Engineer: The target is a type II toxin-antitoxin system mRNA interferase toxin of the RelE/StbE family, from Bacteria candidate phyla.

Target sequence: MRISKIHYTSRFIKDFKKMQKNKQKIAIIREKIFRNNCFDSRLKTHKLTGSLKDYWAFSVTHSERILFRFINEKEVIFYKIGTHEIYK

Starting minibinder: MNEEIKGMSKEDKEEMEKNAKLNAFLRELIRKNPKITKEEARRELEKFKKENPELSDIKIDGLIDGMDLIKKEMRQ

Analyst: Every structure and binding outcome here comes from computation, not from experiment.

Engineer: The first mutation is L to F at position 63, in binder helix 3, where leucine rests against target F39. Is predicted binding tightened or loosened?

Analyst: Seemingly neither, so the starting design remains the reference. F63 still meets F39, and binder I70 gains contact with target M1. Either large hydrophobic side chain appears to suit that aromatic ring.

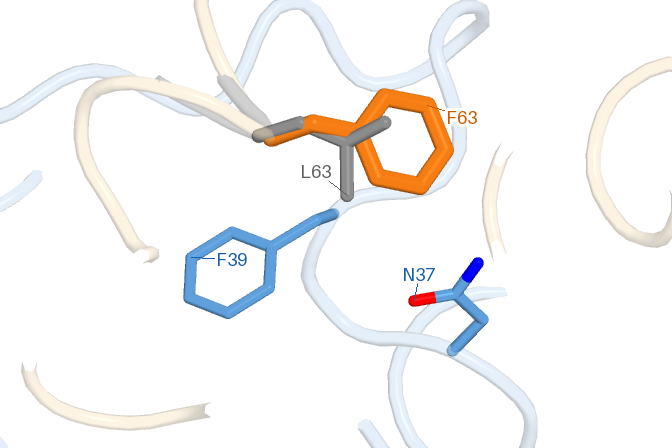
L to F at position 63 near target N37 and F39, with the old side chain gray, the new one orange and target residues blue. Each close-up shows one of several predicted models, with close polar atoms joined by dashes; the text follows the consensus of the predictions, so the two can differ.

Engineer: Is it correct that L to R at position 63, at that same F39 contact, outperforms the reference?

Analyst: Incorrect; it is predicted to underperform badly. No reliable bound arrangement emerges, probably because a charged group is a poor partner for this greasy patch.

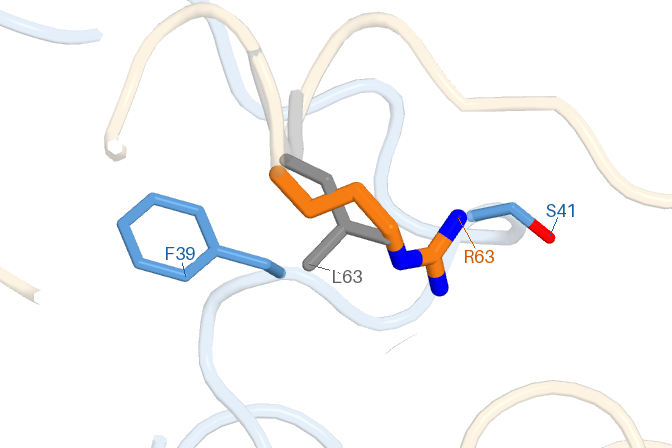
L to R at position 63, overlaid on the reference pose, near target F39 and S41.

Engineer: Binder K72, in helix 3, lies against target E73. Does K to H at position 72 reduce the hold?

Analyst: Yes, the predicted hold is greatly reduced, and the binder's placement becomes uncertain. Histidine, shorter and mostly neutral, may complement the glutamate less well.

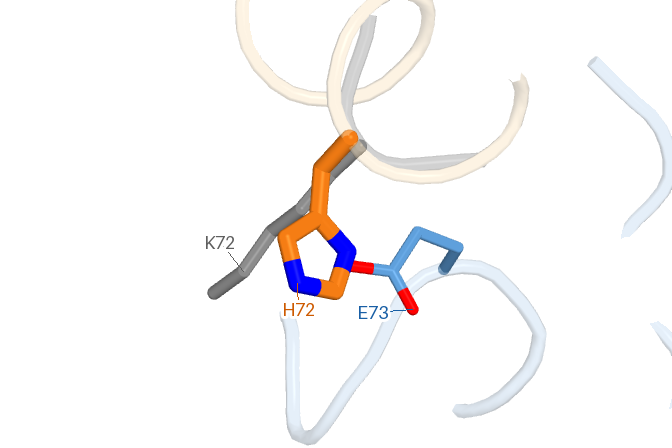
K to H at position 72, overlaid on the reference pose, near target E73.

Engineer: Binder L69, in helix 3, nestles against target M1, W56 and F70. Does L to E at position 69 make binding tighter or looser?

Analyst: Much looser in the prediction, with no dependable pose. Burying a carboxylate among those hydrophobic residues is likely costly.

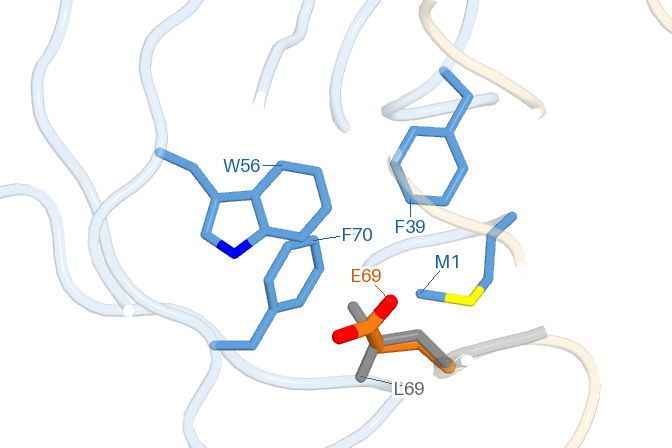
L to E at position 69, overlaid on the reference pose, near target M1, W56 and F70.

Engineer: Binder N23, in helix 1, only grazes target M1. Would N to Q at position 23 help or hurt?

Analyst: Help, by a large predicted margin, and this mutant becomes the reference. Q23 hydrogen-bonds to target N37 and the backbone of M1. One extra methylene apparently brings the same amide group within reach of both.

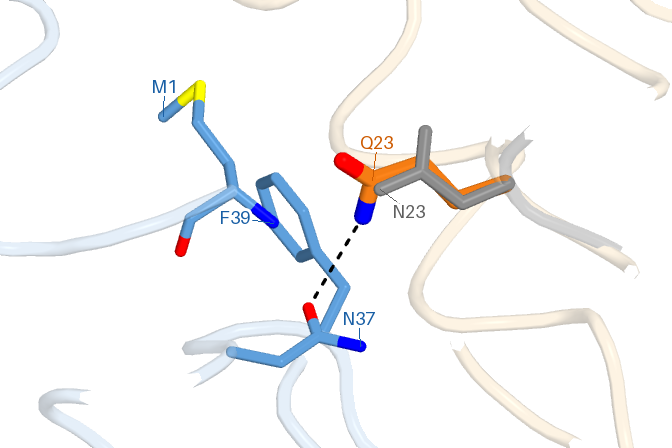
N to Q at position 23, near target M1, N37 and F39.

Engineer: Binder E15, in helix 1, leans on target R42. With E to H at position 15, is binding tightened or loosened?

Analyst: Sharply loosened, as modelled. H15 keeps the R42 contact and adds hydrogen bonds to target D40 and S41, so the contacts alone don't explain it. Losing a negative charge beside arginine may outweigh those bonds.

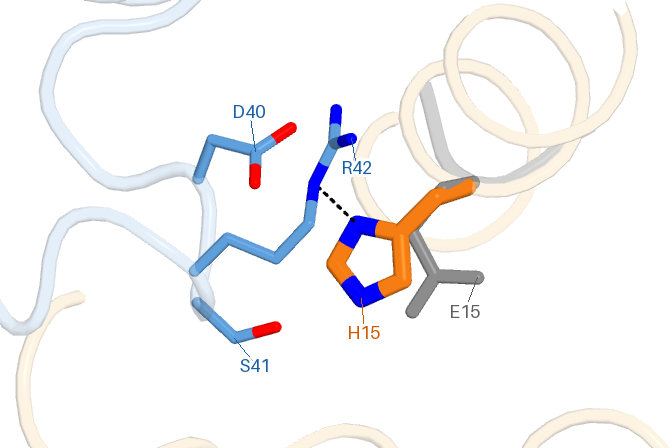
E to H at position 15, near target D40, S41 and R42.

Engineer: Binder G62, in helix 3, brushes target F39 and T45. Does G to T at position 62 outperform the reference?

Analyst: No, its predicted binding is far worse. Threonine presses against both residues, but the binder shifts: its L63 leaves target F39, and its D65 loses both target W56 and a hydrogen bond to the target's K47 backbone. The added bulk seems to lever the helix away.

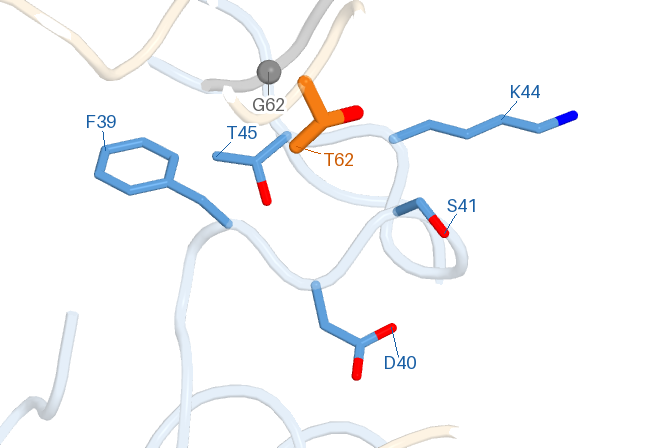
G to T at position 62, near target F39, S41 and T45.

Engineer: Binder M16, in helix 1, touches target N36. Does M to E at position 16 reduce the hold?

Analyst: No, the predicted hold becomes firmer, and E16 joins Q23 in the reference. Glutamate keeps the N36 contact and adds a hydrogen bond to it, plausibly suiting that polar amide better than methionine does.

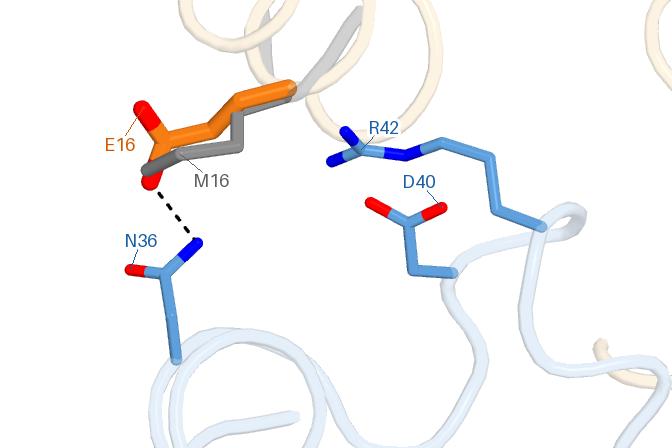
M to E at position 16, near target N36, D40 and R42.

Engineer: L to P at position 63 replaces the leucine on target F39. Does this mutant bind more tightly or more loosely?

Analyst: Far more loosely, by prediction, with no trustworthy placement. Proline lacks the backbone hydrogen a helix uses, so it may distort helix 3 while also covering less of F39.

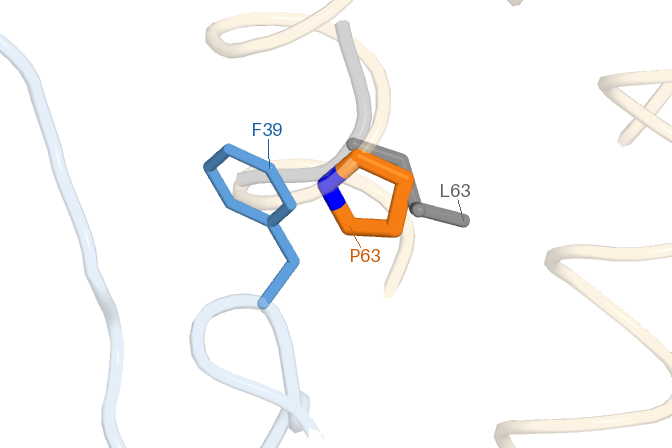
L to P at position 63, near target F39.

Engineer: Binder K72 now forms a salt bridge with target E73. Would K to M at position 72 help or hurt?

Analyst: Hurt, severely, in the prediction, and the docking is uncertain. Methionine offers similar length without charge, which, alongside the histidine result, suggests that the positive charge matters.

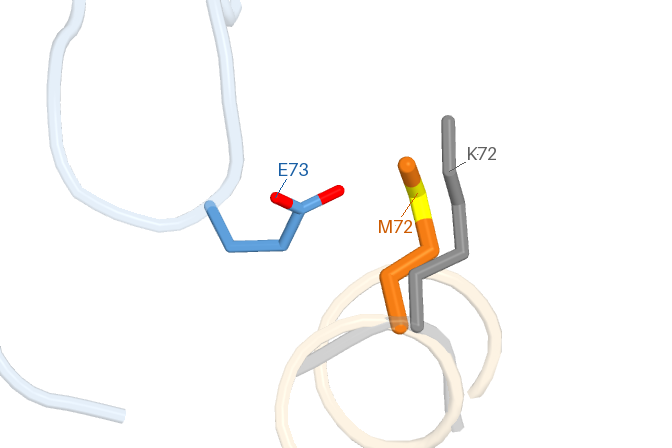
K to M at position 72, overlaid on the reference pose, near target E73.

Engineer: Binder I5, in a loop, contacts target I28 and K32. With I to M at position 5, is predicted binding tightened or loosened?

Analyst: Seemingly neither, so I5 stays. M5 finds no steady partner, and binder E16 loses its packing against target N36, suggesting that these contacts contribute little.

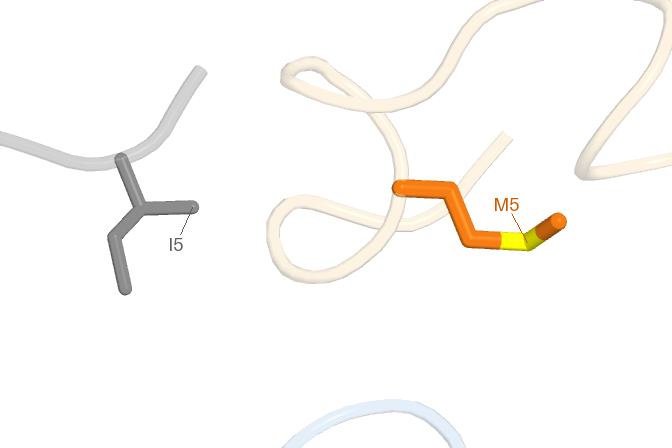
I to M at position 5, with the old binder overlaid on the new pose.

Engineer: The binder's own E73, in helix 3, meets target M1 and target E73. Is it correct that E to I at position 73 beats the reference?

Analyst: Incorrect; it is predicted to fall far behind. I73 keeps both contacts, but binder L69 loses target W56. The branched side chain may disturb that neighbouring hydrophobic fit.

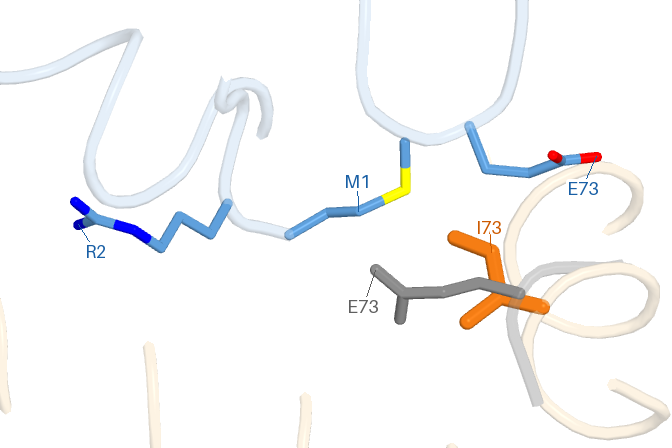
E to I at position 73, near target M1, R2 and E73.

Engineer: Binder G66, in helix 3, skims target F39 and W56. Does G to T at position 66 reduce the hold?

Analyst: Yes, the computed hold drops steeply, and no convincing complex forms. There is probably too little room for threonine against those rings.

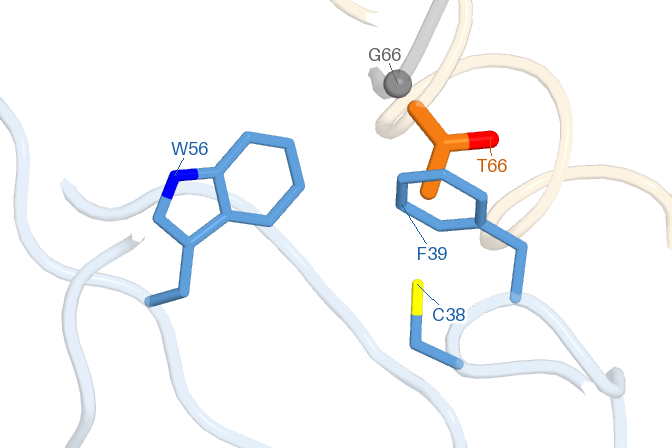
G to T at position 66, overlaid on the reference pose, near target C38, F39 and W56.

Engineer: Binder N19, in helix 1, hydrogen-bonds to target D40 and S41, including the S41 backbone. Does N to E at position 19 give tighter or looser binding?

Analyst: Much looser, as predicted, with the pose unresolved. Glutamate's charged side chain cannot donate hydrogen bonds as asparagine's does, and D40 likely repels it.

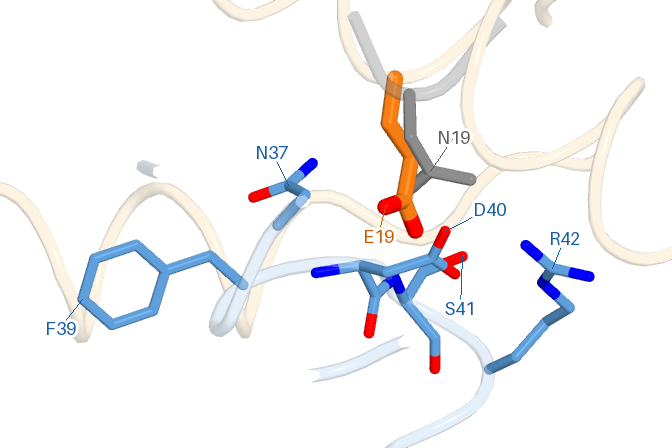
N to E at position 19, overlaid on the reference pose, near target D40, S41 and R42.

Engineer: Would L to V at position 63, opposite target F39, help or hurt?

Analyst: Hurt; predicted binding falls a long way, leaving no reliable pose. Hydrophobicity alone seems insufficient: valine has less reach than leucine or phenylalanine and is less suited to helices.

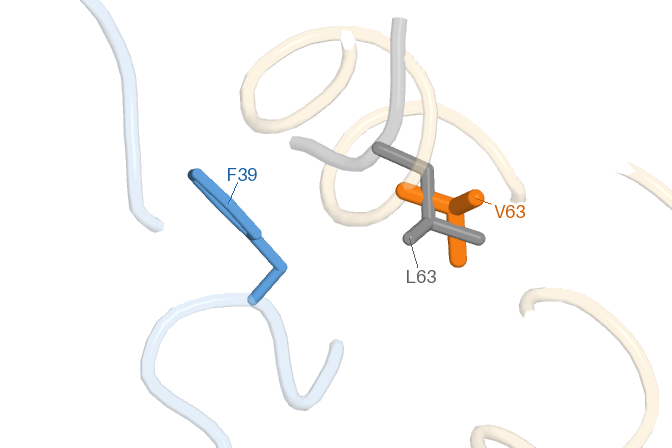
L to V at position 63, overlaid on the reference pose, near target F39.

Engineer: G to K at position 62 replaces the glycine beside target F39 and T45. Is binding tightened or loosened?

Analyst: Greatly loosened, by the look of the prediction. The binder has no clear placement; as with threonine, crowding is the likely cause.

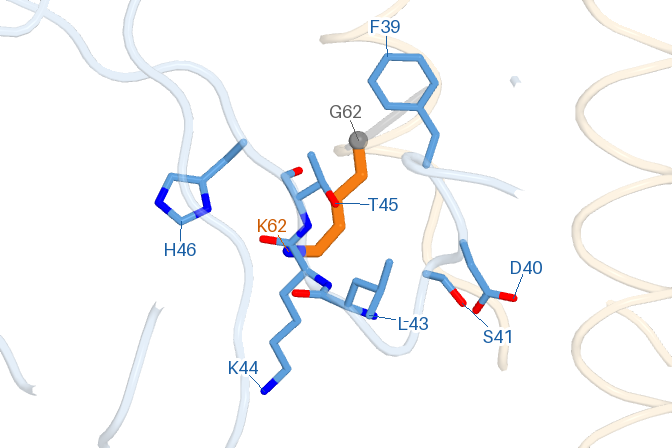
G to K at position 62, overlaid on the reference pose, near target F39, T45 and H46.

Engineer: Binder K59, in a loop, has only glancing contact with target S41. Does K to I at position 59 outperform the reference?

Analyst: No, it is expected to underperform heavily, and its pose is uncertain. So faint a contact doesn't explain that; perhaps isoleucine alters the loop leading into helix 3.

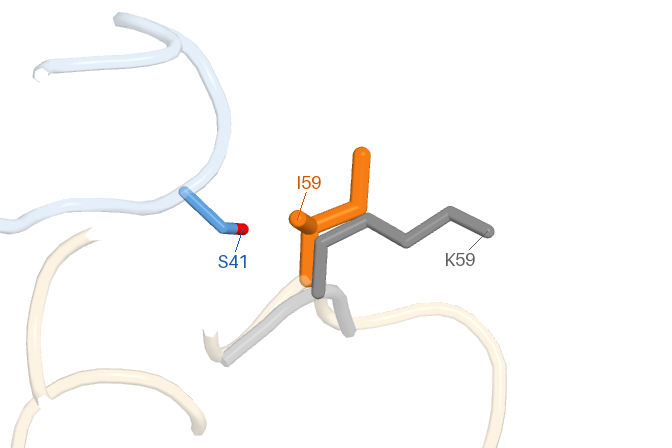
K to I at position 59, overlaid on the reference pose, near target S41.

Engineer: Does G to V at position 66, where glycine lies close to target F39 and W56, reduce the hold?

Analyst: Yes, the modelled hold is far weaker, with no settled docking. Nonpolar valine fares like polar threonine, pointing to branched bulk rather than polarity as the problem.

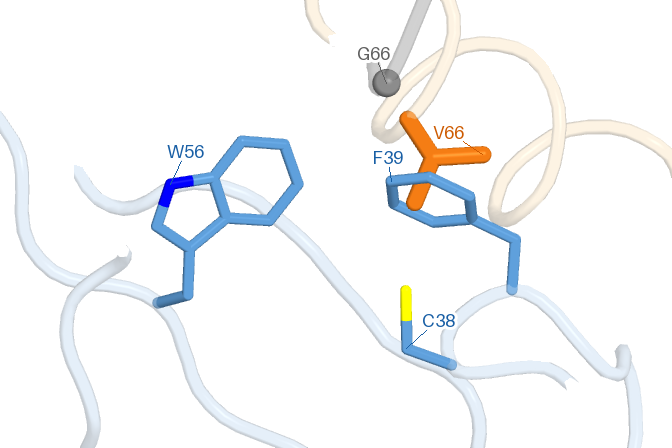
G to V at position 66, overlaid on the reference pose, near target C38, F39 and W56.

Engineer: Binder K6, in a loop, has no lasting target contact. With K to E at position 6, does the mutant bind more tightly or more loosely?

Analyst: Neither; it is predicted to bind about as well, so K6 stays. E6 also lacks a steady partner, which presumably makes the charge reversal tolerable.

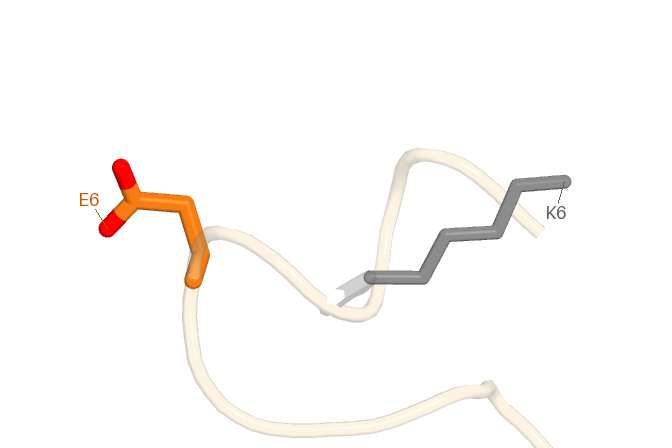
K to E at position 6, with the old binder overlaid on the new pose.

Engineer: Which design is best overall?

Analyst: The one carrying N to Q at position 23 and M to E at position 16. It has a confidently modelled interface and far better predicted binding than the start.

Final sequence: MNEEIKGMSKEDKEEEEKNAKLQAFLRELIRKNPKITKEEARRELEKFKKENPELSDIKIDGLIDGMDLIKKEMRQ

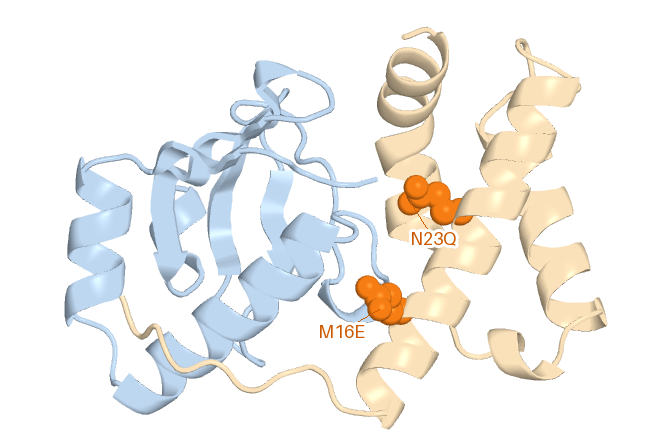
The whole final complex, with the target pale blue, the binder pale orange and the mutated side chains as orange spheres.

Engineer: What does this target want from a binder?

Analyst: The predictions favor a polar face on binder helix 1: Q23 reaching target M1 and N37, E16 bonding to target N36, the N19 amide at target D40 and S41, and acidic D12 and E15 beside target R42.

On helix 3, they favor leucine or phenylalanine at 63 and isoleucine at 70 against target F39, with L69 against target M1, W56 and F70. Glycines at 62 and 66 appear to let that helix sit close. Around them, binder D65 bonds to the target's K47 backbone, and positive K72 pairs with target E73.

They argue against charge at binder positions 63 and 69, valine or proline at 63, bulk at 62 and 66, an acid at 19, removing the charge at 15 or 72, and isoleucine in place of K59 or the binder's E73.